# A minibinder against Lactobacillus protein-disulfide isomerase

Target sequence: MEISIWMDYACPYCYVDFVRLQKVIQNLDLDKKIYLNIHAAQIDPGAPKTSANTTGQLLAIKDGLTKKEVLQRFETIKELGQNAGVDIKYQDTRNTNTMDAHRLVQWVLHGLKNQDKAVKLANLLFKTYFTENKELADHEVLIDRAYQVGIDKAKTKKMLDSDEYRDLVIEQEDILQDRNINSVPYMVIDGHAYTGIQDENVLKQAITHAFYTVN

Starting binder sequence: MSEEEKAEEEQRRNDEAIEYAYRLLEKKSGKPPSKDTVRRELRYLYSIFLPEELLEYLKRKEKKQ

All structures and outcomes described here come from computation, not from experiment.

## The end of helix 2 and its neighbors

The first variant has leucine in place of the binder's Tyr46, which rests on target Asn182 and Ser183, and asparagine in place of Ile48, which touches target Leu59 and Arg73 and hydrogen-bonds through its backbone to Tyr13. With these edits, predicted affinity falls far below the baseline, the best design so far. No reliable binding mode emerges. Losing nonpolar packing may be responsible, though either edit could be the cause.

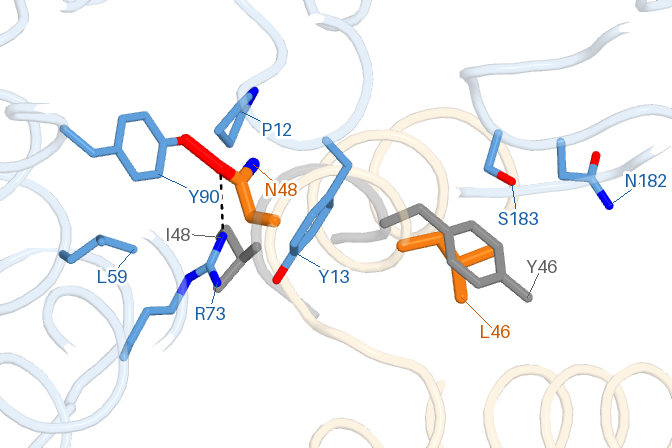
Asparagine at 48 and leucine at 46 near target Tyr13, Arg73 and Asn182, with old side chains gray, new ones orange and target residues blue. The close-ups each come from a single predicted structure, whose polar contacts are dashed; the text goes by what most predictions agree on, which may be fewer bonds.

Next come aspartate in place of the same Ile48 and arginine in place of Tyr57, which lies against target Gly64 and Leu65 and hydrogen-bonds to the Asp63 backbone. In simulations, this variant is predicted to bind much less favorably than the baseline. Its placement is uncertain. Both edits put charge where uncharged side chains packed, which is plausibly costly.

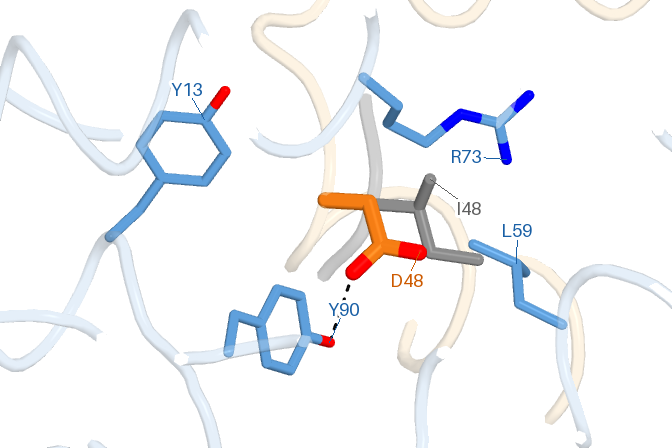
Aspartate at 48 with target Tyr13, Leu59, Arg73 and Tyr90.

Another variant has glycine in place of Glu19, which has no lasting target contact, histidine in place of Tyr46, and tryptophan in place of Phe49, which meets target Leu65 and Arg73. It seems from the model to bind more strongly, and becomes the baseline. Trp49 keeps both partners, His46 keeps Ser183, and Ile48 gains target Tyr90. The larger tryptophan ring may cover its patch better, but no edit is tested alone.

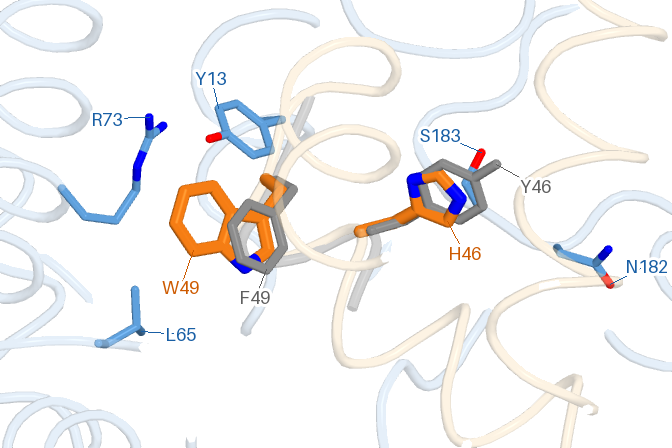
Tryptophan at 49 and histidine at 46 with target Leu65, Arg73, Asn182 and Ser183.

## Helix 2 and the target's loops

Isoleucine goes in place of the binder's Arg43, which touches the target's Ile43 and hydrogen-bonds to its Gln42 backbone. This edit is predicted to improve binding and is carried forward. The new isoleucine packs against target Ile43 and Asn182, forming a backbone-to-backbone hydrogen bond with the latter. Binder Arg39 gains contacts with Ile181 and Asn182, while Glu41 loses a salt bridge to target Lys62. A compact side chain probably lets the helix settle against the Asn182 loop.

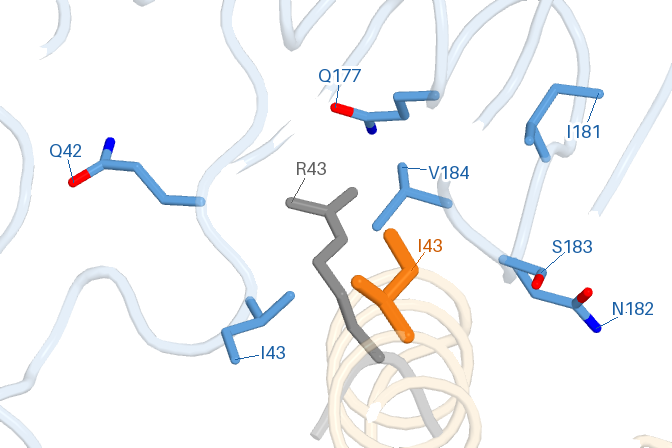
Isoleucine at binder position 43 with target Gln42, Ile43 and Asn182.

The next edits are leucine in place of Lys35, which grazes target Asn180, methionine in place of Leu42, which rests on Asn182, and glutamate in place of Ile48, still against Leu59 and Arg73. Once they are made, the binder is expected to grip far more loosely. The model cannot place it with confidence. Position 48 may tolerate polar replacements poorly, but each has come with other edits.

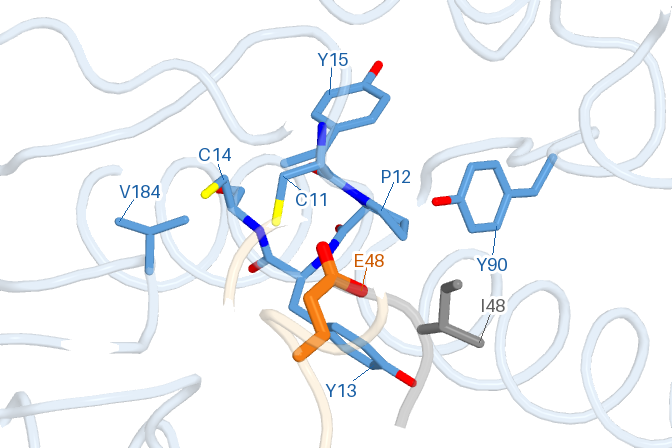
Glutamate at 48, with the variant laid onto the earlier pose, near target Cys11, Tyr13 and Tyr90.

With tryptophan in place of Tyr44, which brushes target Ile43, and proline in place of Leu50, which lies on target Tyr13, computed affinity stays about where it was. The baseline stands. Trp44 reaches target Lys62 and Pro50 keeps Tyr13. Binder Glu41 regains its salt bridge, but Arg39 and Ser47 lose some packing, so gains and losses may cancel.

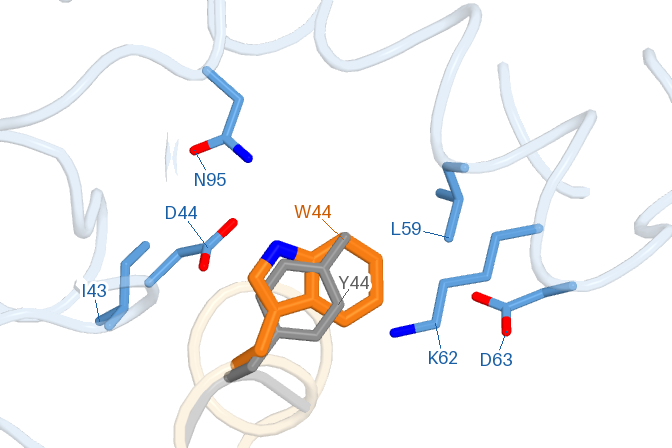
Tryptophan at 44 with target Ile43, Lys62 and Asp63.

A single edit puts asparagine in place of Leu42, which packs against target Asn182. In simulations of the complex, the variant is predicted to bind less favorably than the baseline. Asn42 hydrogen-bonds to the Asn182 backbone, while binder Arg39 loses its packing on Ile181. The new bond apparently does not repay the lost nonpolar contact.

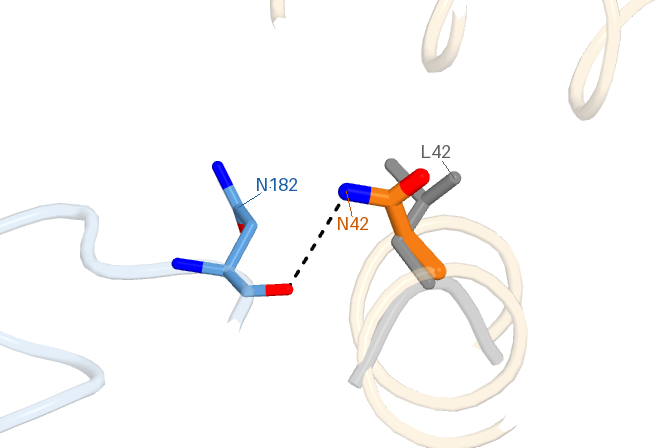
Asparagine at 42 beside target Asn182.

The following variant has leucine in place of Lys35, near target Asn180, threonine in place of Asp36, which grazes Gln177, and valine in place of Ser47, which touches target Cys11 and Ile43. It seems from the model to bind far less strongly. Leu35 has no stable contact, Thr36 packs on Gln177, and Val47 adds Pro12. Binder Arg39 trades its hold on Ile181 for hydrogen bonds to Asn180 and Asn182. That rearrangement may matter, but cannot be assigned to one edit.

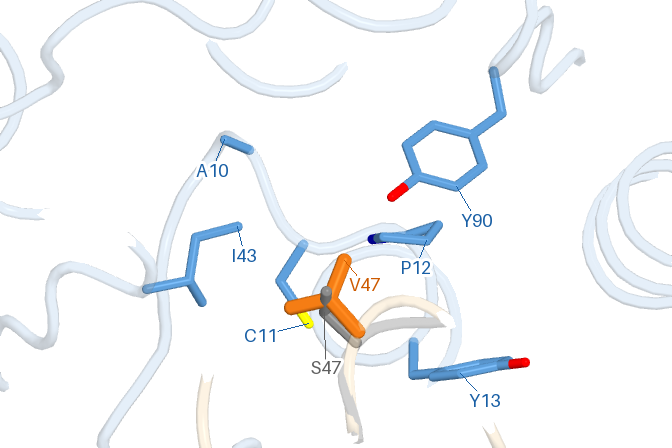
Valine at 47 with target Cys11, Pro12 and Ile43.

## Helix 1

Arginine goes in place of the binder's Asn14, which hydrogen-bonds to target Asn182, and valine in place of Ile18, which only skims that residue. The pair is predicted to improve binding and joins the baseline. Arg14 hydrogen-bonds to target Ser183 and lies against Thr195, Val18 remains marginal, and Asp36 now packs on Gln177. Arginine's reach is a plausible explanation, although the valine may contribute.

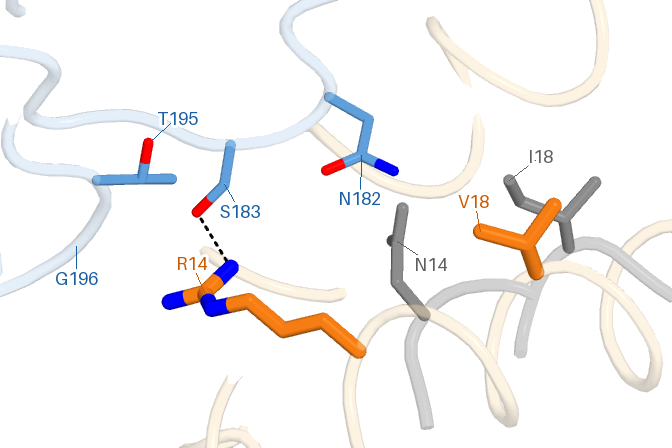
Arginine at 14 and valine at 18 with target Asn182, Ser183 and Thr195.

Next are histidine in place of Arg13 and glutamate in place of Lys28, two binder residues without lasting target contacts. Once these edits are made, the binder is expected to grip more tightly, and both are kept. Neither new residue engages the target, so any effect is presumably indirect. Binder Arg14 shifts its hydrogen bond to the Thr195 backbone, Glu3 meets target Val202, Tyr44 meets target Ile43, and Trp49 leaves Arg73.

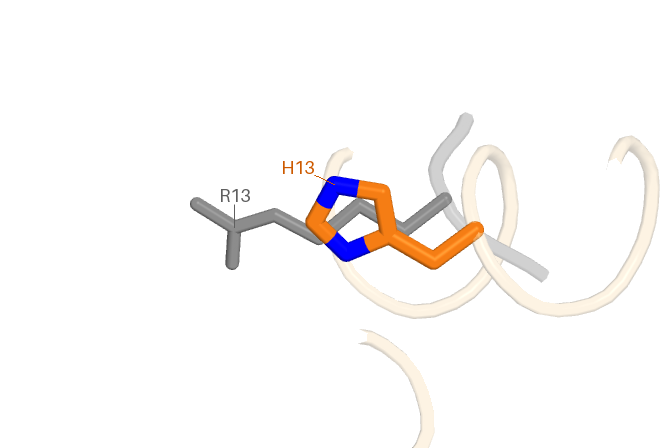
Histidine at 13, with no target residue close enough to draw.

## The rim of the interface

With glutamine in place of the binder's Asp36, which packs against target Gln177, predicted affinity falls below the baseline. Gln36 hardly reaches Gln177, and binder His46 loses a hydrogen bond to the Asn182 backbone. The longer, neutral side chain may fit this spot less well.

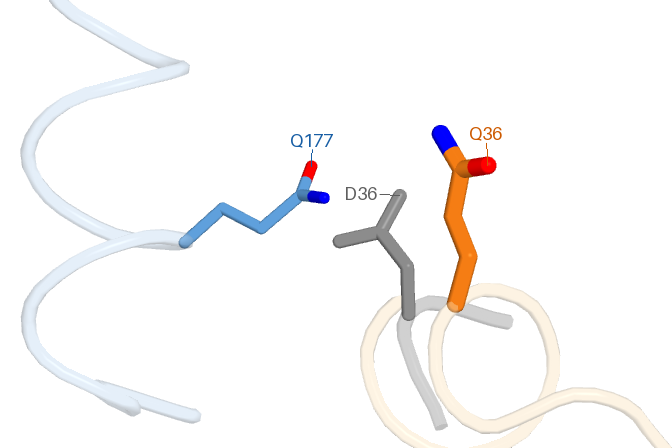
Glutamine at 36 beside target Gln177.

Leucine goes in place of the binder's Lys64, which just brushes the target's Gly64. In simulations, this variant's computed binding is less favorable than the baseline's. Leu64 finds no partner, and binder Arg14 and His46 lose hydrogen bonds to the target's backbone. The local contacts do not explain these distant changes.

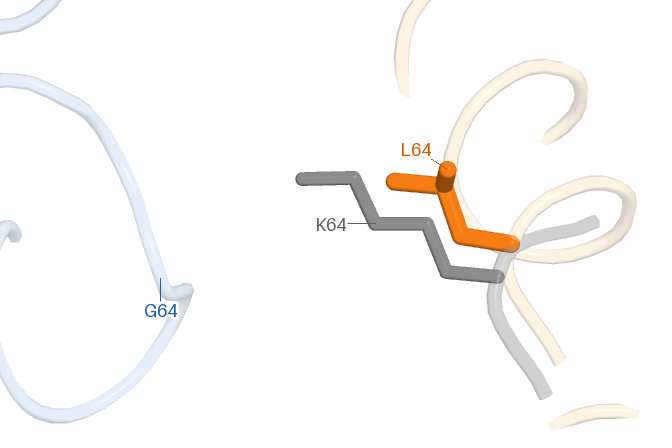
Leucine at binder position 64 near target Gly64.

Leucine in place of Lys35, at the edge of target Asn180, now appears alone. It seems from the model that the variant binds far less strongly than the baseline. The binder docks differently, and Leu35 makes no lasting contact. So slight an original contact explains little, but this edit could account for both earlier losses that include it, leaving their other edits unresolved.

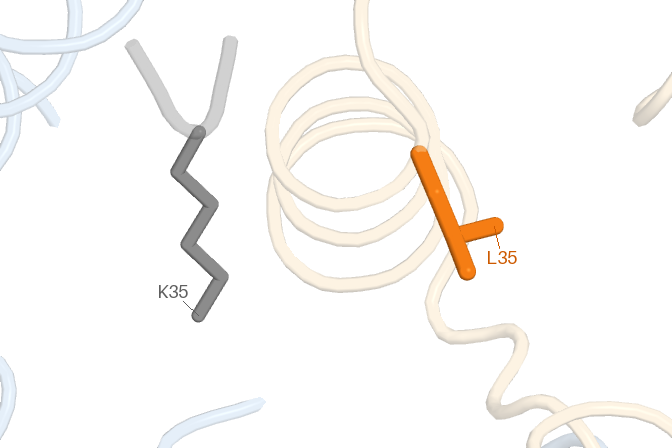
Leucine at 35, with the old binder laid onto the new pose and no target residue close enough to draw.

Tyrosine in place of Glu41, which has no persistent target contact in the baseline, probably makes little difference to predicted binding and is not kept. Tyr41 also stays clear of the target, which likely explains the tolerance, although binder Ile48 and Tyr57 each lose a contact.

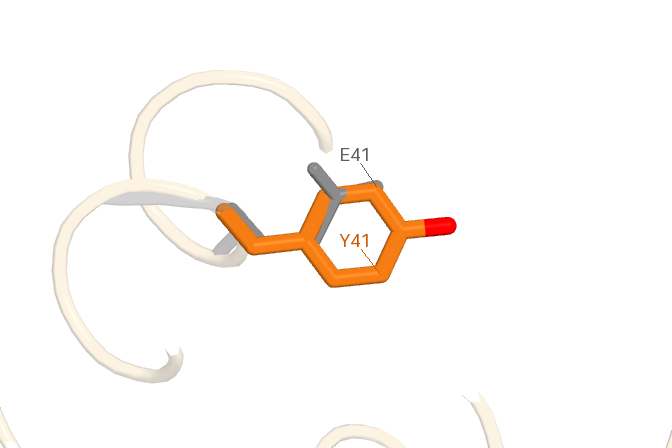
Tyrosine at 41, with no target residue close enough to draw.

Another variant has tyrosine in place of Lys6, which grazes target Asp199, and histidine in place of Arg14, which packs on Thr195 and hydrogen-bonds to its backbone. Once these edits are made, the binder is expected to grip far more loosely. Tyr6 finds no partner, His14 touches Asn182 instead, and binder Glu3 and Asp36 lose their packing. Histidine may be too short to reach Thr195, though losing a lysine near acidic Asp199 could also count.

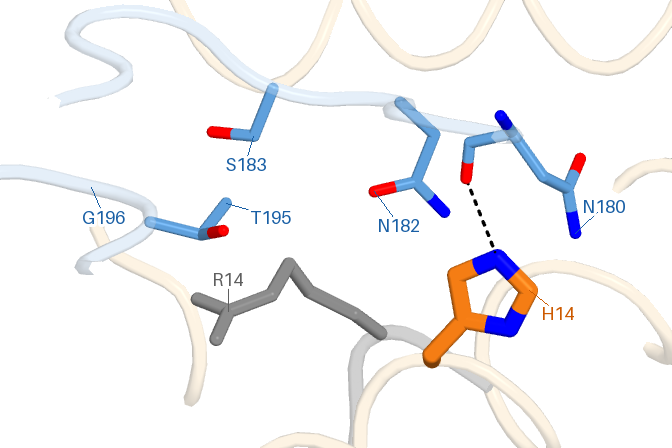
Histidine at 14 with target Asn182, Ser183 and Thr195.

## The complex as a whole

The best design carries His13, Arg14, Val18, Gly19, Glu28, Ile43, His46 and Trp49. It is predicted to bind far better than the start, with a confidently modelled interface.

Final binder sequence: MSEEEKAEEEQRHRDEAVGYAYRLLEKESGKPPSKDTVRRELIYLHSIWLPEELLEYLKRKEKKQ

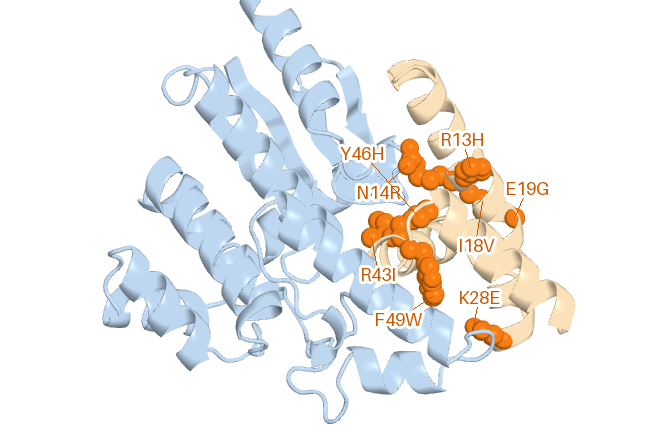
The final complex, with the target pale blue, the binder pale orange and side chains that differ from the start as orange spheres.

The predictions favor a binder whose helix 2 lies along the target's Asn182 loop. Binder positions 42 and 43 suit nonpolar side chains, leucine and isoleucine, with Arg39 and His46 bonding to that loop's backbone. Ser47, Ile48 and Leu50 cover target Cys11, Arg73 and Tyr13. Aromatic Trp49 and Tyr57 lie against target Lys62 and Leu65, while Glu53 and Arg60 supply opposite charges to target Arg73 and Glu69, though none of these is tested alone. A long arginine at 14 appears to suit target Thr195.

The predictions also favor keeping Lys35, Asp36 and Lys64, however peripheral they look. Edits to avoid are leucine at 35 or 64, glutamine at 36, asparagine at 42 and, less certainly, polar or charged side chains at 48.